# Tuning a minibinder against Mth938 domain-containing protein

The target is Mth938 domain-containing protein: MATTPLSNEGAGRKTEDGDGPPSVASPHAKNAKPSDLTSPLITSISWGRIKVHGIIEELKDAKVWPGGGRAWDWGETGTRHNPGIQLADVEELLEHGAQVVVLSRGMDERLRVADSVVKAIESRGVKVHVAETQAAVAIYNELGKEGIAVGALFHSTC

The starting minibinder is: SHHHDDEEELRELIRMIREFMEKYGASEEARRAFRRALRGEGAELYRGMKRTMHRMMDEMEAAGIFDKEAEEEHDHIAEMIRELLERALANQ

In silico complex, binder last:
């Protein structure tokens, strides 16, 4: 017989069969899940290769933030080595709650970061570190291990 | 094995840079920069090569030329320059 009590949707079988429709693709959720607040560590960095915890693909360029990260596509904002990283490249990090951002200059330091961009980020109460990429990864990982809401832009070539 | 291997890698690097310059149409300024770099020795040679490659890529970017194949070829050449520079610095 039915030993499945409708214990008010606590059971494991059809608990999601409530009256509400499944919100499979509900991008309107305002609350981030708590499990998405940790900045993913960089597990490997070498010329042209970045490994981010939780991302299967090796990336040449990466954006990371509290709770996640992705490939950084310079075409999205039109970023070039000169004049360099734009505030627009950083916006996604801030939207995901970064309170500290780390901006890498590339392994040959060819990628520029203008003072005006640093000042714009700082004007929002966000601390900025600018460094060569290997140093930038070290700074980011240390802050992440301390539980700080850190975001970063990493460029693993020149 | 270091000096012998380094000489062969240097010759290969020079060939690759020359082929890159011909393929992508390096400016006269870039070609002169390369010739200046080749007069250097040790670490200064490799630093000059790095500056030359950066100049060529910066010129292409400034001209609105965004060639993914060129960037990949540059990144490979830059990696070789980086490795040889590090070895030169370690042998000072």
């Amino acid at each position: 017989m039915a030993t499945t009590p409708l214990s008010n949707e606590g059971a494991g079988r059809k608990t999601e069969d409530g009256d509400g429709p499944p919100s499979v693709a509900s991008p309107h959720a305002k609350n981030a899940k708590p499990s998405d607040l940790t900045s993913p560590l960089i597990t490997s960095i070498s010329w042209g290769r970045i490994k981010v915890h939780g991302i299967i693909e090796e990336l040449k360029d990466a954006k990371v933030w509290p709770g996640g990260g992705r490939a950084w596509d310079w075409g999205e904002t039109g970023t070039r080595h000169n004049p360099g990283i734009q505030l627009a490249d950083v916006e996604e990090l801030l939207e995901h709650g970064a309170q500290v951002v780390v901006l890498s200059r590339g392994m040959d330091e060819r990628l520029r970061v203008a003072d005006s961009v640093v000042k714009a980020i700082e004007s929002r109460g966000v601390k900025v570190h600018v460094a060569e990429t290997q140093a930038a990864v070290a700074i980011y990982n240390e802050l992440g291990k301390e539980g700080i809401a850190v975001g970063a832009l990493f460029h693993s070539t020149c | 094995s270091h000096h012998h291997d380094d000489e062969e890698e240097l010759r290969e690097l020079i060939r690759m840079i020359r082929e890159f310059m011909e393929k992508y149409g390096a400016s006269e300024e870039a070609r002169r920069a390369f010739r200046r770099a080749l007069r250097g020795e040790g670490a200064e040679l490799y630093r000059g090569m790095k500056r030359t490659m950066h100049r060529m890529m910066d010129e292409m970017e400034a001209a609105g030329i965004f060639d993914k194949e060129a960037e990949e070829e540059h990144d490979h050449i830059a990696e070789m320059i980086r490795e040889l520079l590090e070895r030169a610095l370690a042998n000072q």

All structures and changes in binding described here are predictions, and none has been measured.

## Trial 1: F66I+E71F+R82P

The binder's loop residue F66 rests against target R80. On binder helix 4, E71 pairs with target K60, while R82 lies against target W47 and M107 and hydrogen-bonds to Q134 and the M107 backbone.

The variant ranks far lower, so the starting design remains the reference. It cannot be placed reliably on the target. Proline probably disrupts helix 4, though the other mutations may share the blame.

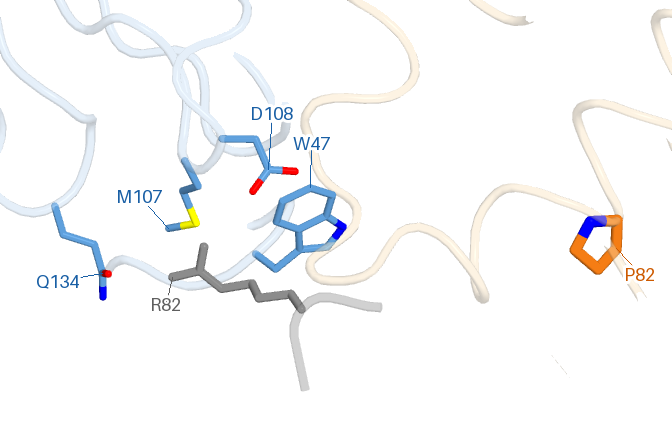
R82P overlaid on the earlier pose, with the old side chain gray, the new one orange, and target W47, M107, D108 and Q134 blue. Here and below, any dashes link polar atoms that lie close in one sampled model; some don't hold up in repeat predictions, and the text doesn't count them.

## Trial 2: K50R+A62E+E79K

On binder helix 3, K50 forms a salt bridge with target D108 and A62 has no lasting partner. E79, on helix 4, leans on target W47.

This combination ranks higher and becomes the reference. R50 keeps the bridge, E62 grazes target N82, and K79 still meets the tryptophan. Such similar contacts leave the gain unexplained.

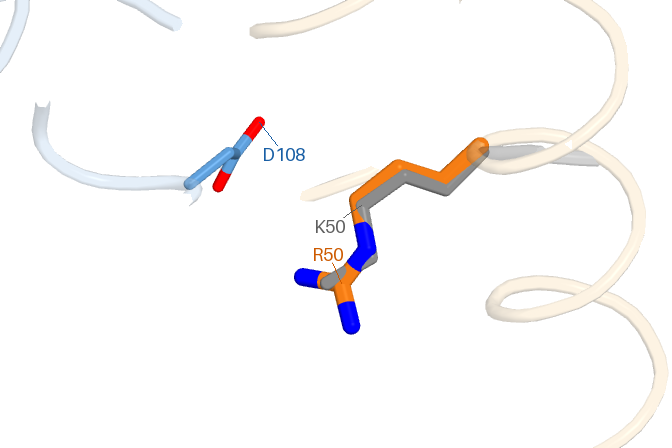
K50R beside target D108.

## Trial 3: E44A

Binder E44 sits on helix 3, without a stable target contact.

The ranking is essentially unchanged, and the mutation is not kept. Alanine finds no partner either, suggesting that this side chain matters little to the interface.

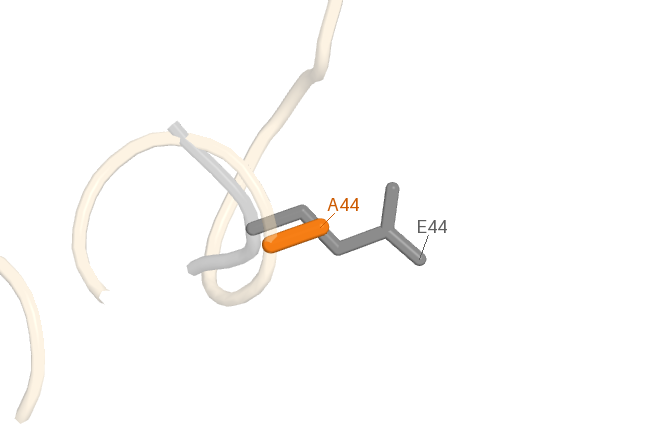
E44A, with no target residue near enough to draw.

## Trial 4: M57I+F66M+R82E

Binder M57, on helix 3, brushes target R110, and F66 meets target R80. In this reference, binder R82 contacts target W47 and M107 and pairs with D108.

The result ranks lower and is set aside. The binder shifts: I57 skims target H81, M66 disengages, and E82 stays on target W47 but loses M107. Putting a carboxylate near target D108 turns attraction into repulsion, a plausible cost, although contacts also rearrange elsewhere.

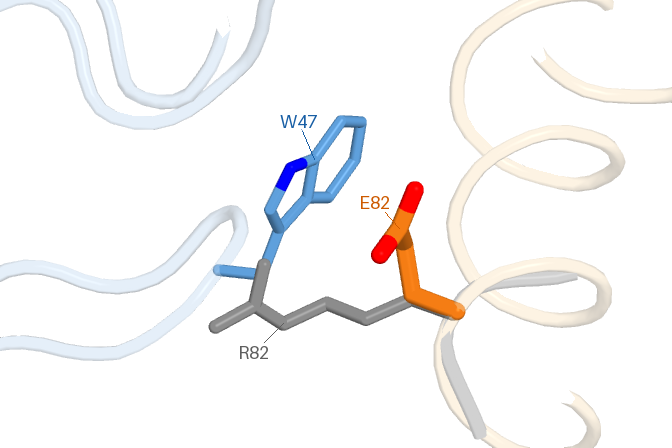
R82E near target W47, with the old binder overlaid on the new pose.

## Trial 5: E61V+A78W

From binder helix 3, E61 touches target R80, hydrogen-bonds to the side chain and backbone of H81, and pairs with R110. Binder A78, on helix 4, sits against target W47.

The pair ranks far below the reference and gives no trustworthy pose. Valine cannot make glutamate's polar contacts, and tryptophan may be too bulky for the alanine's space. Either could be responsible.

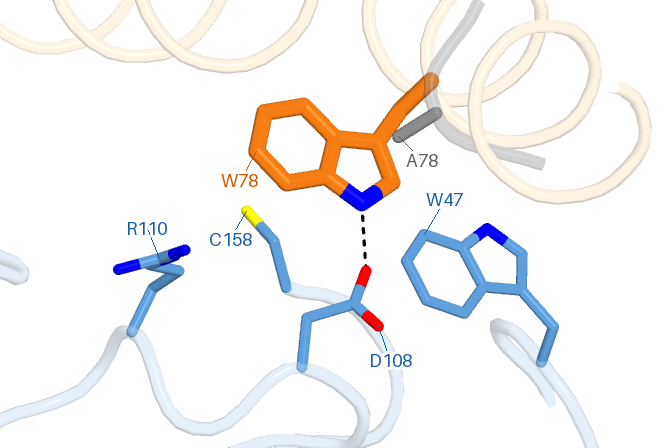
A78W among target W47, D108, R110 and C158.

## Trial 6: E62Q+F66L+R82K

Binder E62 only grazes target N82, F66 rests on target R80, and R82 reaches target W47, M107 and D108.

The variant ranks lower, leaving the reference in place. Q62 lightly touches target R80 and N82, L66 has no steady partner, and K82 retains only target W47. Lysine preserves the charge but may lack the reach and hydrogen-bonding geometry of arginine's guanidinium group.

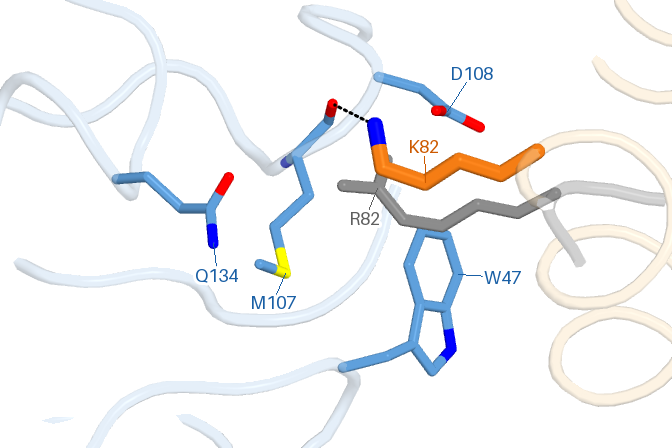
R82K with target W47, M107, D108 and Q134.

## Trial 7: F66L+R82K

Here binder E62 stays, while the same substitutions replace F66, against target R80, and R82, against target W47, M107 and D108.

This also ranks lower than the reference, so E62Q is not needed for a drop. L66 again disengages, and K82 merely brushes target M107. Binder D75 also loses its bonds to target W47 and K60 and its contact with T157. The effects of the two mutations cannot be separated here.

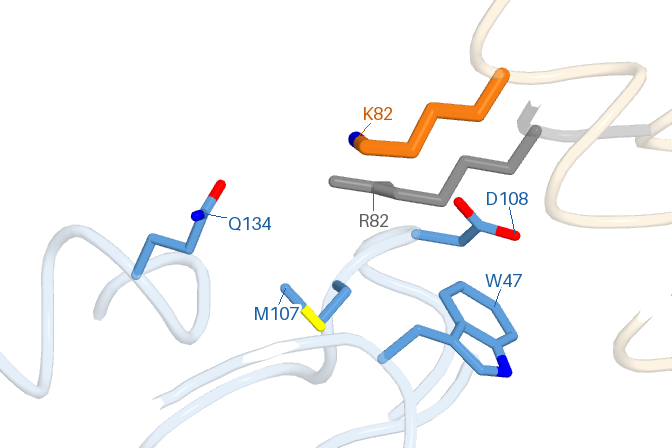
R82K in the double mutant, near target W47, M107, D108 and Q134.

## Trial 8: F66Q

The binder's loop phenylalanine, which lies on target R80, now changes alone.

The design ranks about level with the reference, and F66 is retained. Q66 makes only glancing contact with that arginine, so the aromatic packing appears dispensable. This points toward binder position 82 in the earlier losses, though glutamine need not behave like the other replacements at 66.

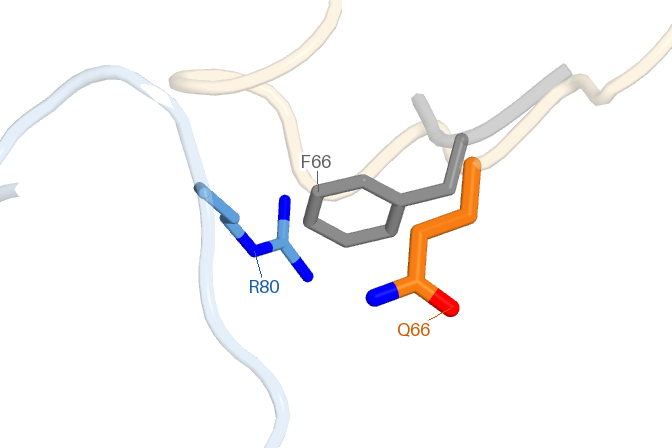
F66Q next to target R80.

## Trial 9: M57A+D58E+F66N

Binder M57 brushes target R110, and its helix 3 neighbour D58 forms a salt bridge to the same arginine. Binder F66 touches target R80.

A far lower rank follows, and none of these is kept. A57 still grazes target R110, E58 skims R110 and R112 without bridging, and N66 loses contact. Binder R50 also leaves target D108, and binder H74 leaves target C158. Glutamate's extra methylene may misplace the charge, but the trial does not isolate it.

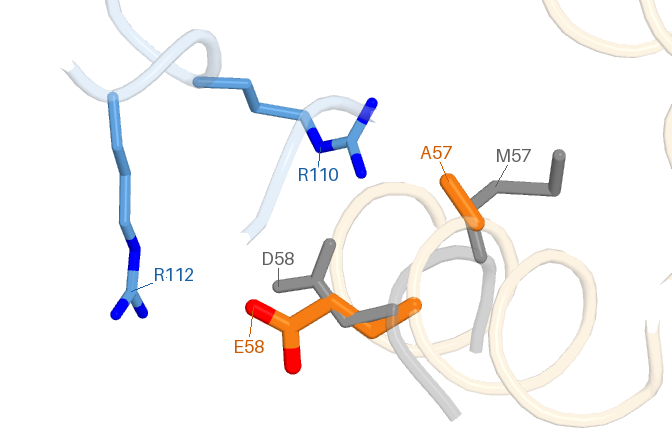
D58E and M57A with target R110 and R112.

## Trial 10: A78S

The methyl group of binder A78 sits against target W47.

The rank hardly moves, so alanine stays. Serine keeps the tryptophan contact, while binder H54 gains a hydrogen bond to target D108 and binder H74 loses target C158. A small side chain seems acceptable here even when polar.

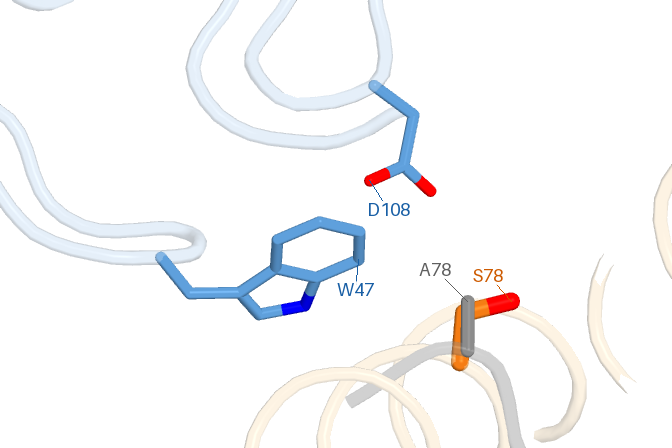
A78S near target W47 and D108.

## Trial 11: E71R

Binder E71 pairs with target K60 in the starting design, but has no steady partner in the current reference.

This single mutation ranks far higher and becomes the reference. R71 forms a salt bridge with target D61, probably because its length and positive charge suit an acid that glutamate would repel. Helix 3 adjusts too: H54 hydrogen-bonds to target D108, and M57 settles against target H81 and C158. The bridges from binder R50 to target D108 and binder E61 to target R110 disappear, so neither looks essential.

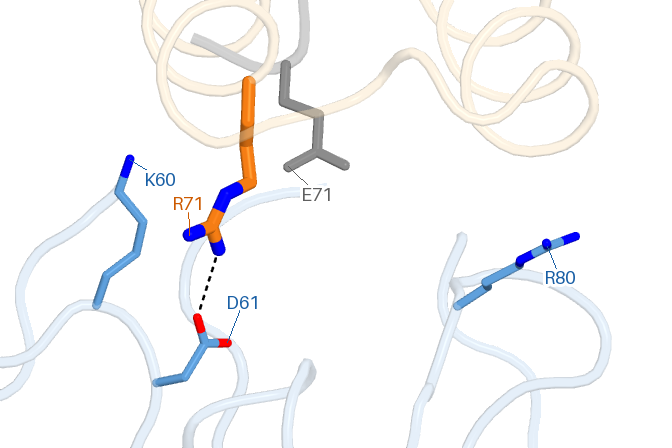
E71R with target K60, D61 and R80.

## Trial 12: A78K+K79E

Binder A78 and K79 both touch target W47, and the second mutation restores the starting glutamate.

Together they rank lower and are dropped. Both new residues still meet the tryptophan, K78 adds target C158 and a salt bridge to D108, and E79 pairs with target R49. These added contacts do not explain the loss. Perhaps confining a long, charged lysine at position 78 costs more than its bridge repays.

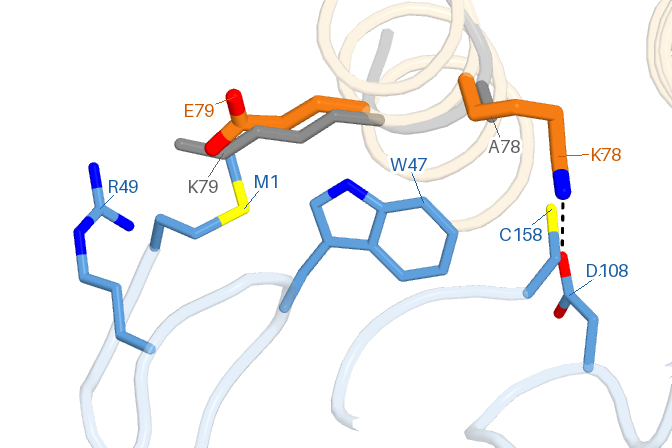
A78K+K79E among target M1, W47, R49, D108 and C158.

## Trial 13: R82L

Binder R82 now lies against target M1, W47 and M107 and pairs with D108.

Leucine ranks lower, and arginine is retained. L82 holds only target W47, while binder K79 ends up near the like-charged target R49. With position 82 finally changed alone, it appears that hydrophobic contact with the tryptophan cannot replace arginine's reach and polar tip.

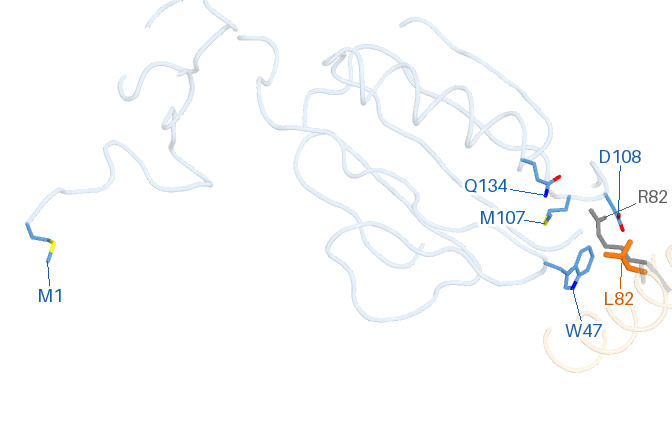
R82L with target M1, W47, M107, D108 and Q134.

## Trial 14: E61Q+D75I

Binder E61 rests on target R80 and H81 and hydrogen-bonds to the histidine. On helix 4, binder D75 pairs with target K60, hydrogen-bonds to T157, and makes a backbone hydrogen bond with W47.

Removing both acids puts the design far lower in rank than the reference. Q61 makes just a backbone hydrogen bond with target R80. I75 keeps its backbone bond and fits against target W47, K60 and T157, but loses the salt bridge and the threonine hydrogen bond. Packing seems a poor substitute for these polar interactions, though each mutation's share is unknown.

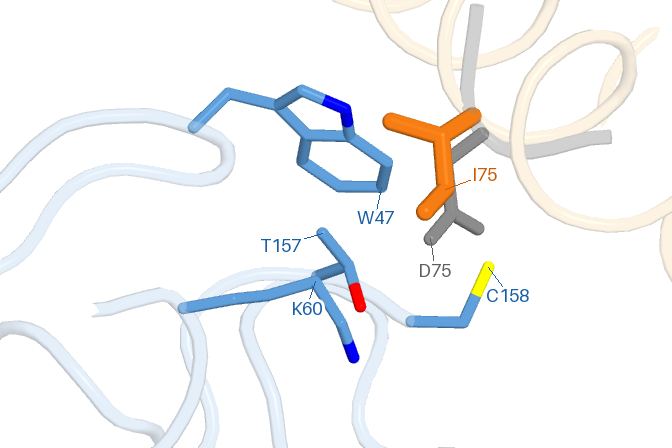
D75I among target W47, K60, T157 and C158.

## Trial 15: R36E+A78G

Binder R36, on helix 2, has no lasting target contact, while A78 leans on target W47.

The variant ranks higher, and both mutations are carried forward. E36 stays out of the interface, G78 only grazes the tryptophan, and binder R82 loses its bridge to target D108. The contacts offer no clear explanation. Glycine might relieve crowding, or the charge reversal might act indirectly.

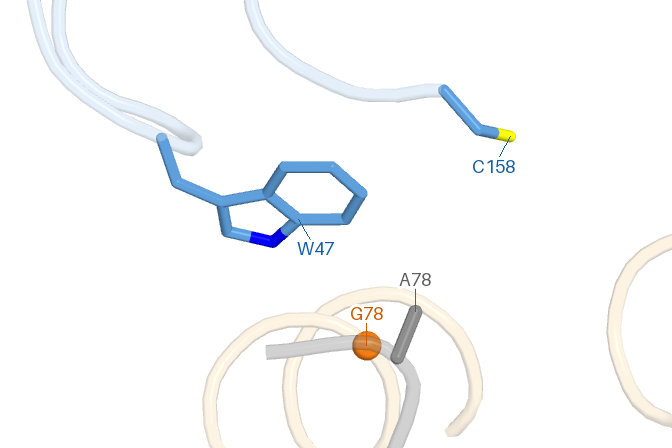
A78G beside target W47 and C158.

## The best design and what the target wants

The best design carries R36E+K50R+A62E+E71R+A78G+E79K and ranks far higher than the start, with a confidently predicted interface.

Its sequence is: SHHHDDEEELRELIRMIREFMEKYGASEEARRAFREALRGEGAELYRGMRRTMHRMMDEMEEAGIFDKEAREEHDHIGKMIRELLERALANQ

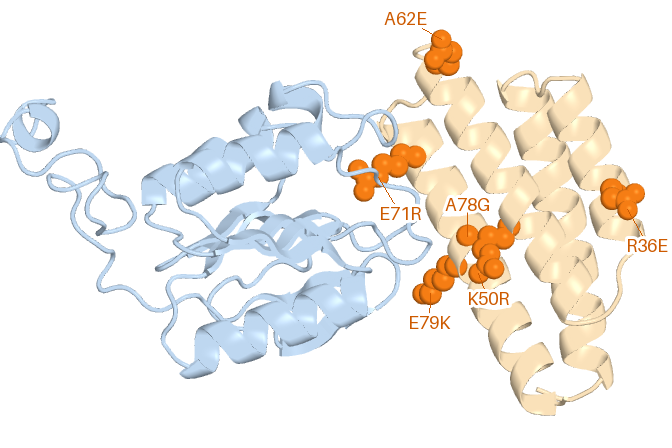
The final complex, with the target pale blue, the binder pale orange, and side chains that differ from the start as orange spheres.

The predictions favor an interface carried by binder helices 3 and 4. On helix 4, the clearest gain comes from arginine at 71, facing target D61. Arginine at 82 spans target W47 and M107 and reaches Q134, and every variant replacing it ranks lower. Aspartate at 75 complements target K60, while lysine at 79 lies along target W47.

On helix 3, the favored design has histidine at 54 for target D108, methionine at 57 against target H81, R110 and C158, aspartate at 58 for target R110, and glutamate at 61 for target H81. None of these, nor binder D75, is mutated alone, so their individual importance is inferred.

The predictions also favor a small residue at binder position 78 and tolerate alanine at 44 or glutamine at 66. They argue against bulk at 78, proline or an acid at 82, and neutralizing the acids at 61 and 75 together. Even charge-preserving swaps at 58 and 82 appear only in lower-ranking designs, suggesting that this target needs side chains matched in length and shape as well as charge.